User: What surface does this antibody Fv cover on its target, a DUF4031 domain-containing protein from Pseudomonadota?

Target: MTVYVDNEQIQWRGKLWCHMVADTLPELHEFAQKLGLRRSWFQDHGQYWHYDITVSKRNMALALGAVPGDKRTIVTCAKKLKEEN

Starting Fv: VH: QVQLQQSGAELARPGASVKLSCKASGYTFTDYLDQWLKQRPGQGLEWIGAILEVLDIIKFTQKFKDKATLTADKSSTTAYMQLSSLASEDSAVYYCARLFLFDDFRAYWGQGTTLTVSS VL: QAVVTQESALTTSPGETVTLTCRSSTGASDFQPLLNWVQEKPDHLFTGLIGGTRPHSPGVPARFSGSLIGDKAALIITGAQTEDEAIYFCALLQNLEFVFGGGTKLTVL

Here is the predicted structure of the unmutated complex.
């Protein structure tokens, strides 16, 4: 069971954003809570279920055991989260 | 430029406790991870534990779980390590190292605090 | 927990380029982005040189750079100086813990 973060650093509203996904939704939400994210920030209105995280939160996630994910891993996990939930 | 200042040398008796400090000077954000390490003469660095202050997350090695306590003062950017039930094997130099998580993971090091435990 | 392996000693001369390497028992993916290079000089003076995936760090001499070479992490010193004689540690940050290699003693003659 693994939490993945990318390093896309998409500029939006003056911050740089990355994505966080996981193998399962319970694991994703548990890790997000540990990271200090609000459940309401979860993105579930499209095909790619995920959290958007700042670079600082990405680095905290890595320090807490999250794994860098390539684009294929992120997209695959994000779709699977929707399909299985 | 960030500099870490650790508290001064300590001399303690067996069974006592000591509280070591590590303070940043310069500009810092609250998103940092502090590492505490021990070095005995002629030996490498031994990891004690870490504190991620902004999330109140603390981890120790099993060896130090009942020996060390990590705290931080969020307003002063000061981290503390208390060592309890001191014994001769606790004599060492203790370091803090701080990583700023909005930047890369480069660590900034304190100068070390020498602890001597003697009867 | 990973075992971090480094050369025990290397010798170079002033002006030469020297490469120090670091290997993790659990694979090269352990180095990104959680790698640290640390210099230890006499009297236990520790200085962080390289953090994360950056090839260079602000406030560190430009001759120090980090890289990945095959399955190893590398610290490259381009144009070594006599003051670079020190012990160099590779460290991984894994689940809040720094995991250190044994260090490489660099001699500059």
């Amino acid at each position: 069971m693994t939490v993945y973060v990318d390093n896309e650093q998409i500029q939006w509203r003056g911050k740089l954003w990355c994505h966080m996904v996981a193998d399962t939704l319970p694991e994703l939400h548990e890790f997000a809570q540990k990271l200090g994210l609000r459940r309401s920030w979860f993105q579930d209105h499209g095909q790619y279920w995920h959290y958007d995280i700042t670079v600082s939160k990405r680095n905290m996630a890595l320090a807490l055991g999250a794994v860098p994910g390539d684009k294929r891993t992120i997209v695959t996990c994000a779709k699977k989260l929707k399909e299985e939930n | 430029q960030v500099q870490l200042q650790q508290s001064g040398a300590e001399l303690a008796r067996p069974g006592a406790s000591v509280k070591l400090s590590c303070k940043a000077s310069g500009y810092t954000f609250t998103d940092y991870l502090d590492q505490w390490l021990k070095q005995r003469p002629g030996q490498g660095l031994e990891w004690i534990g870490a504190i991620l202050e902004v999330l109140d997350i603390i981890k120790f090695t099993q060896k130090f779980k009942d020996k060390a306590t990590l705290t931080a003062d969020k307003s002063s950017t000061t981290a503390y390590m208390q060592l309890s039930s001191l014994a001769s094997e606790d004599s060492a130099v203790y370091y803090c190292a701080r990583l700023f998580l909005f930047d890369d993971f480069r660590a900034y090091w304190g100068q070390g605090t020498t602890l001597t435990v003697s009867s | 927990q990973a075992v971090v392996t480094q050369e025990s000693a290397l010798t170079t001369s002033p002006g030469e380029t020297v490469t120090l390497t670091c290997r993790s028992s659990t694979g090269a993916s352990d180095f990104q982005p959680l790698l640290n290079w640390v210099q230890e000089k006499p009297d236990h003076l520790f200085t962080g040189l390289i953090g994360g995936t950056r090839p260079h760090s602000p406030g560190v001499p430009a001759r120090f750079s980090g890289s990945l070479i095959g399955d190893k992490a590398a610290l490259i010193i381009t144009g070594a100086q006599t003051e670079d004689e020190a012990i160099y540690f590779c460290a991984l940050l894994q689940n809040l813990e720094f995991v250190f290699g044994g260090g490489t003693k660099l001699t500059v003659l």

Advisor: It covers a mostly helical patch: target K34 and L35, and much of the stretch from V55 to L64, which leads into a loop. Every structure and binding outcome here is computed rather than measured. HC and LC mark the antibody's heavy and light chains, each numbered sequentially.

User: Is the HC L33R mutant worth pursuing for binding?

Advisor: No, it is predicted to bind far worse. In CDR-H1, HC L33 only grazes target A63, and the mutant has no reliable pose. A long, charged side chain may be hard to accommodate there.

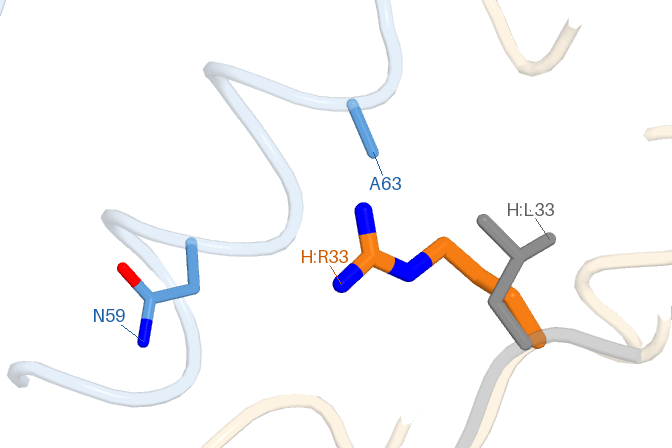
HC L33R overlaid on the earlier pose, with the old side chain gray, the new one orange, and target N59 and A63 blue. The close-ups each come from a single predicted structure, whose polar contacts are dashed; the text follows the consensus of the predictions, so the two can differ.

User: After HC D31I, how well does the antibody bind?

Advisor: Better than before, by prediction, so this becomes the baseline. The CDR-H1 aspartate hydrogen-bonds to target S56 and rests against M60; isoleucine keeps only the M60 contact. HC D103 loses its backbone hydrogen bond to target N59, but HC L101 gains packing against N59, and HC F102 against target V55 and S56. A nonpolar neighbor may suit the methionine and help CDR-H3 settle.

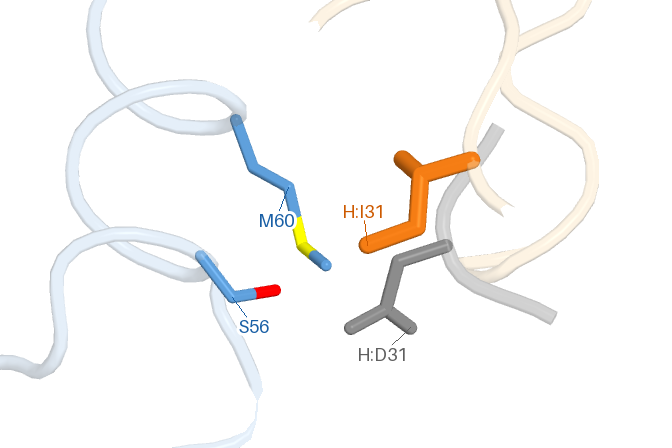
HC D31I with target S56 and M60.

User: What's the verdict on HC L101T?

Advisor: Unfavorable, with much weaker predicted binding. This CDR-H3 leucine lies against target N59 and M60, and its backbone hydrogen-bonds to N59. Threonine holds no lasting contact, probably because it is too short to fill that space.

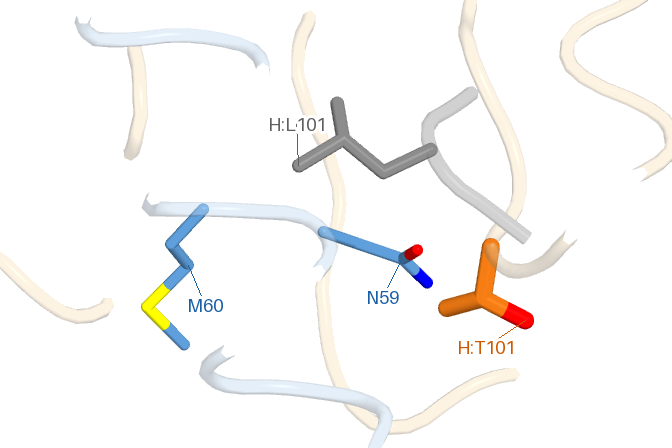
HC L101T with target N59 and M60.

User: Is HC L55Q a favorable substitution?

Advisor: No, it is predicted to be strongly unfavorable. In CDR-H2, leucine touches target L35 and M60. Glutamine keeps M60 and hydrogen-bonds to target K57 and the L35 backbone, but these bonds apparently cannot replace the nonpolar packing against L35.

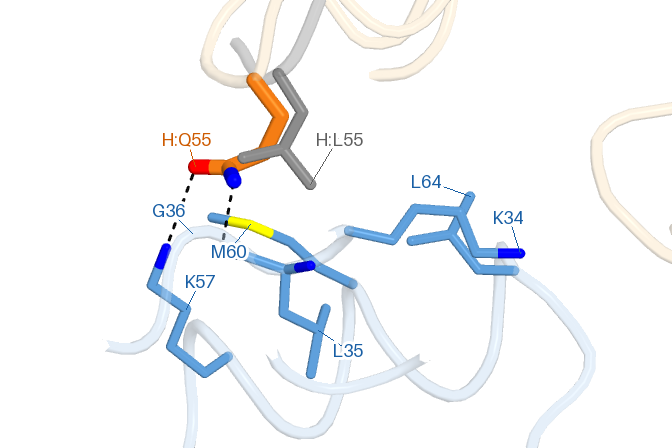
HC L55Q with target residues including L35, K57 and M60.

User: Is LC L96N worth pursuing?

Advisor: No, modelled binding is far worse. This CDR-L3 leucine sits against target A63 and L64, with a backbone-to-backbone hydrogen bond to A63. The mutant cannot be placed with confidence, which suggests that a small polar side chain suits this nonpolar spot poorly.

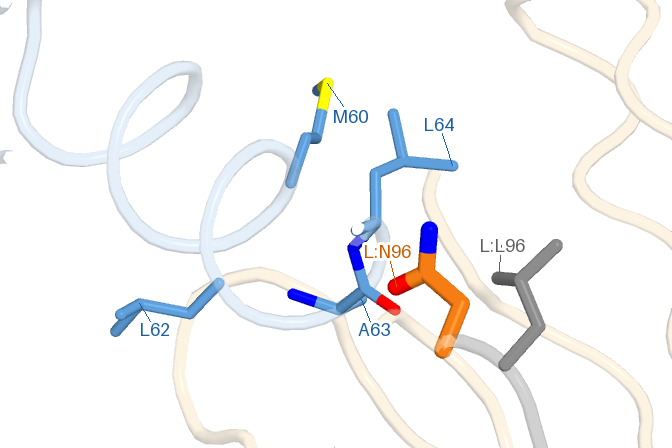
LC L96N overlaid on the earlier pose, with target M60, L62, A63 and L64.

User: How well does it bind after HC F105H?

Advisor: Much less well than the baseline, the prediction says. The CDR-H3 phenylalanine leans on target N59 and A63, while histidine yields no dependable pose. Its smaller, more polar ring may not supply the same packing.

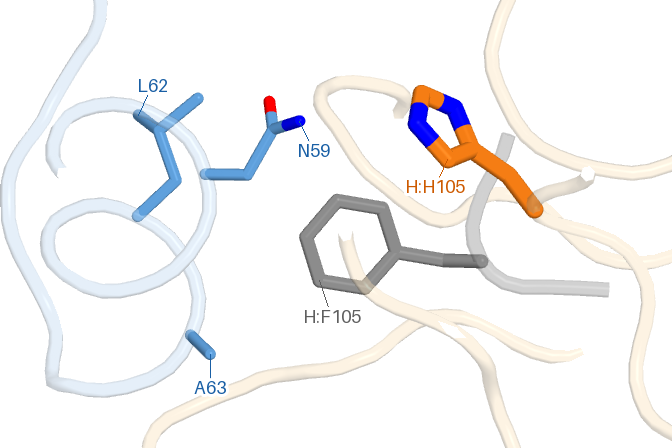
HC F105H with target N59, L62 and A63.

User: What's the verdict on LC L96R?

Advisor: Unfavorable, with a large predicted loss. Leucine's contacts with target A63 and L64 give way to an uncertain pose. Arginine has the length asparagine lacks, so polarity looks like their shared problem.

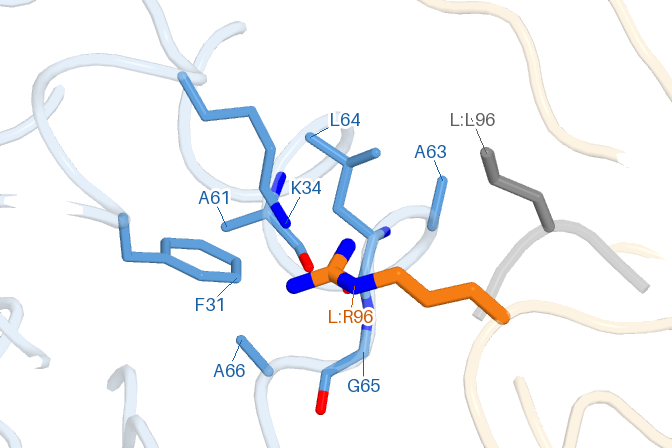
LC L96R overlaid on the earlier pose, with target residues including K34, A63 and L64.

User: Would you call HC F105Y favorable?

Advisor: No, computed binding falls sharply. Tyrosine keeps the contact with target N59 but not A63. HC L101 also loses its packing against N59, and HC F102 leaves target V55 and S56, so the added hydroxyl may displace CDR-H3.

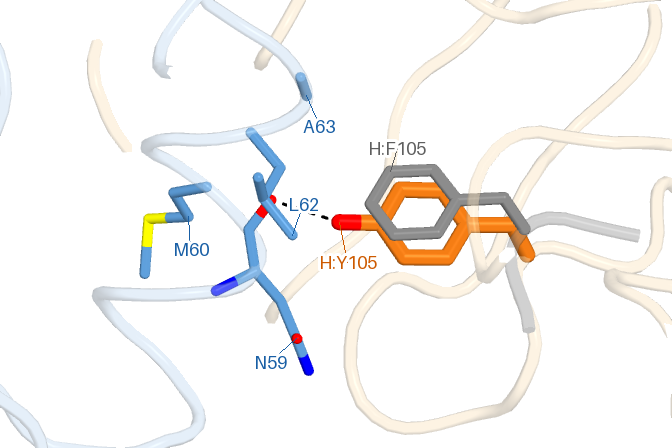
HC F105Y with target N59, M60, L62 and A63.

User: Is the HC L101A mutant worth pursuing?

Advisor: No, it is expected to bind far worse. Alanine retains the backbone hydrogen bond to target N59 but loses the packing against N59 and M60, and HC L52 and F102 lose contacts too. As with threonine, leucine's nonpolar bulk seems to be what is missing.

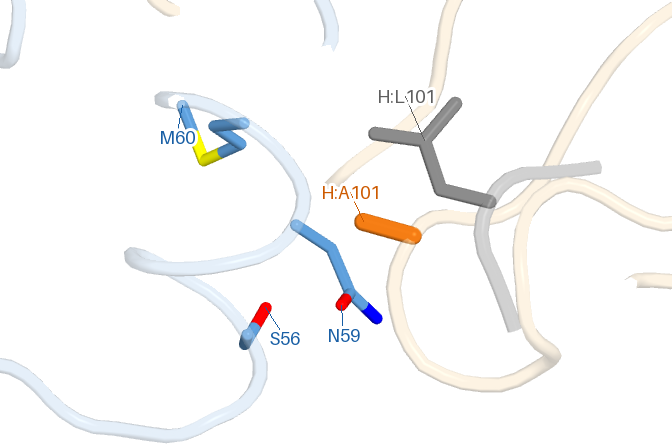
HC L101A with target S56, N59 and M60.

User: After LC Q94L, how well does it bind?

Advisor: Predicted binding improves, and the substitution joins HC D31I in the baseline. Neither side chain at this CDR-L3 position touches the target consistently. LC D30 gains contact with target P68, while HC V54, L101 and F102 each lose some packing. The contacts do not explain the gain.

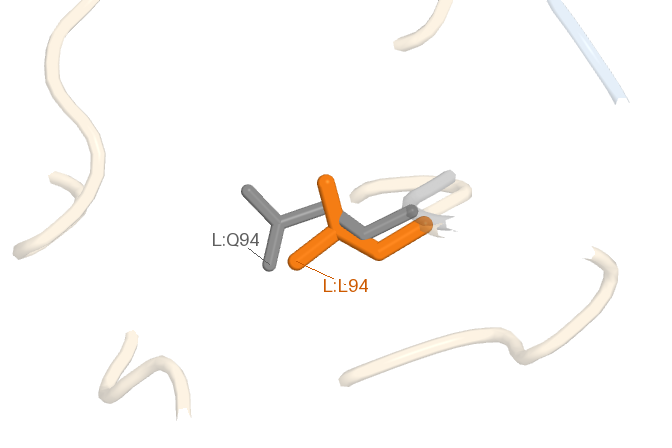
LC Q94L, with no target residue near enough to draw.

User: What's the verdict on LC L96M?

Advisor: Favorable: modelled binding improves, making this mutant the baseline. Like leucine, methionine touches target L64 and makes the backbone hydrogen bond with A63. LC N95 now meets target G65, while LC D30 leaves target P68. A flexible side chain that stays nonpolar may let the loop fit better.

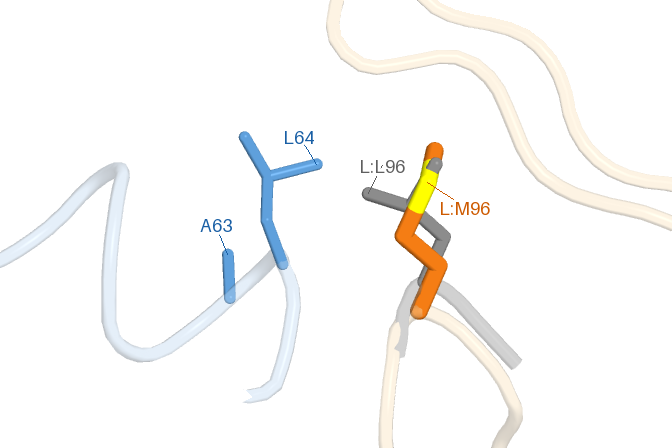
LC L96M with target A63 and L64.

User: Is HC F105A a favorable change?

Advisor: No, it is predicted to be very unfavorable. Phenylalanine reaches target N59 and A63, whereas alanine makes no persistent contact, suggesting that the ring itself matters.

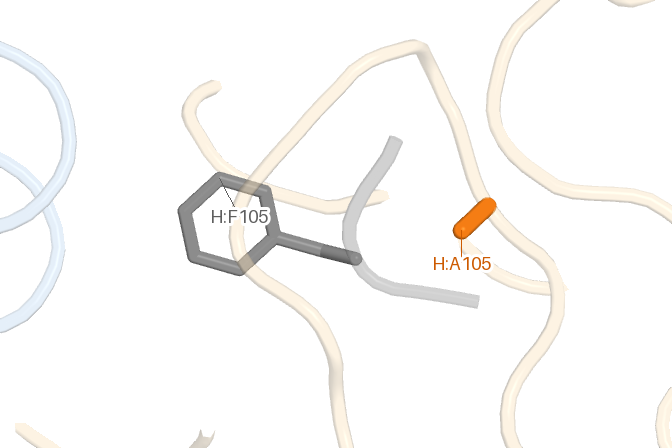
HC F105A, with the old binder overlaid on the new pose and no target residue near enough to draw.

User: Is HC F105Y worth pursuing on the current baseline?

Advisor: No, predicted binding is worse here too. Tyrosine loses target A63 and only brushes N59. LC D30 gains a salt bridge with target R58 and contact with P68, apparently too little to compensate.

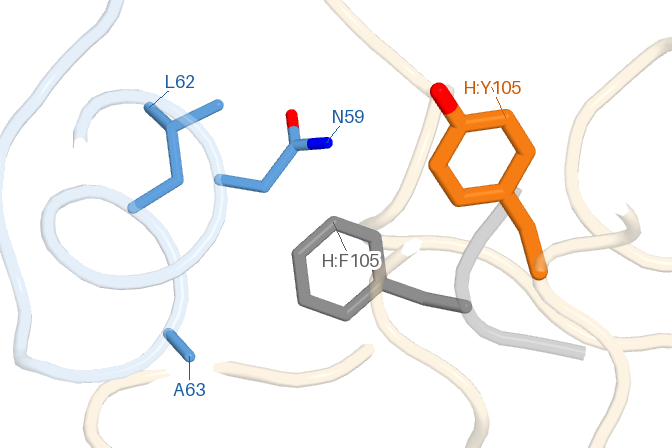
HC F105Y with target N59, L62 and A63.

User: How well does it bind after LC P33A?

Advisor: It is expected to bind less well. The CDR-L1 proline rests on target L62, which alanine scarcely reaches. Proline's ring probably supplies nonpolar surface and may also steady the loop.

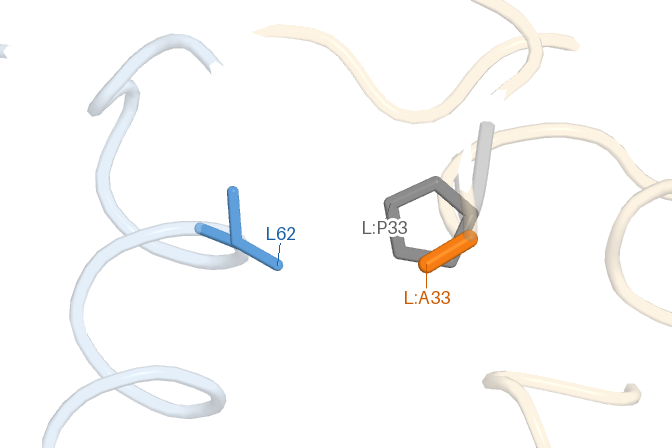
LC P33A with target L62.

User: What's the verdict on HC L55I?

Advisor: Unfavorable, with weaker computed binding. Isoleucine keeps target M60 but loses L35, and LC L34 loses target L62. Since isoleucine is also nonpolar, leucine's shape appears to matter for packing against L35.

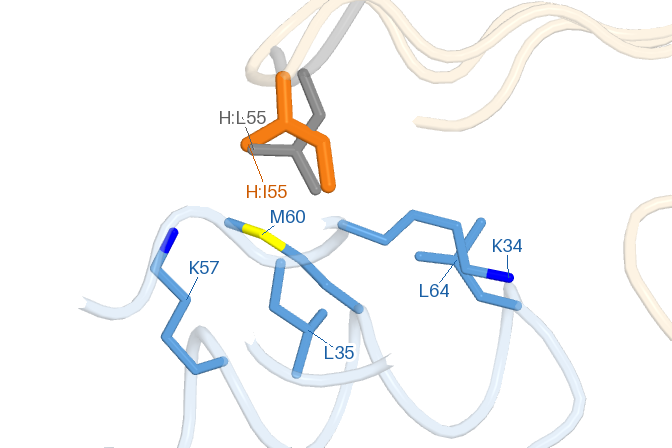
HC L55I with target residues including L35 and M60.

User: Which design is best overall?

Advisor: The one carrying HC D31I, LC Q94L and LC L96M. It is predicted to bind far better than the starting Fv, with moderate confidence in the modelled interface.

Its sequence: VH: QVQLQQSGAELARPGASVKLSCKASGYTFTIYLDQWLKQRPGQGLEWIGAILEVLDIIKFTQKFKDKATLTADKSSTTAYMQLSSLASEDSAVYYCARLFLFDDFRAYWGQGTTLTVSS VL: QAVVTQESALTTSPGETVTLTCRSSTGASDFQPLLNWVQEKPDHLFTGLIGGTRPHSPGVPARFSGSLIGDKAALIITGAQTEDEAIYFCALLLNMEFVFGGGTKLTVL

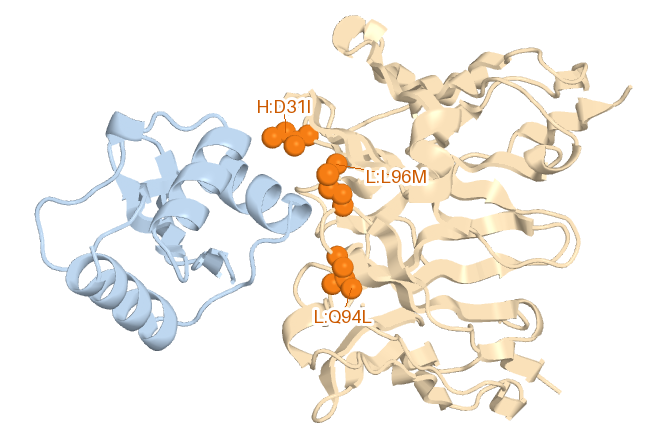
The whole final complex, with the target pale blue, the binder pale orange, and side chains that differ from the start as orange spheres.

User: What does this target want from a binder?

Advisor: The predictions favor well-fitted nonpolar side chains around target N59, M60 and L62 through L64. On HC, that means isoleucine at 31 against target M60, leucine at 55 spanning L35 and M60, leucine at 101 against N59 and M60, and phenylalanine at 105 against N59 and A63. On LC, they favor proline at 33 against target L62, methionine at 96 against L64, and leucine at 94 for unclear reasons. Backbone hydrogen bonds from HC L101 to target N59 and from LC M96 to target A63 accompany this packing.

They disfavor arginine at HC 33, polar or charged side chains at LC 96, smaller ones at HC 101, HC 105 or LC 33, and trading packing for hydrogen bonds at HC 55. Even close substitutions, such as HC L55I and HC F105Y, weaken predicted binding.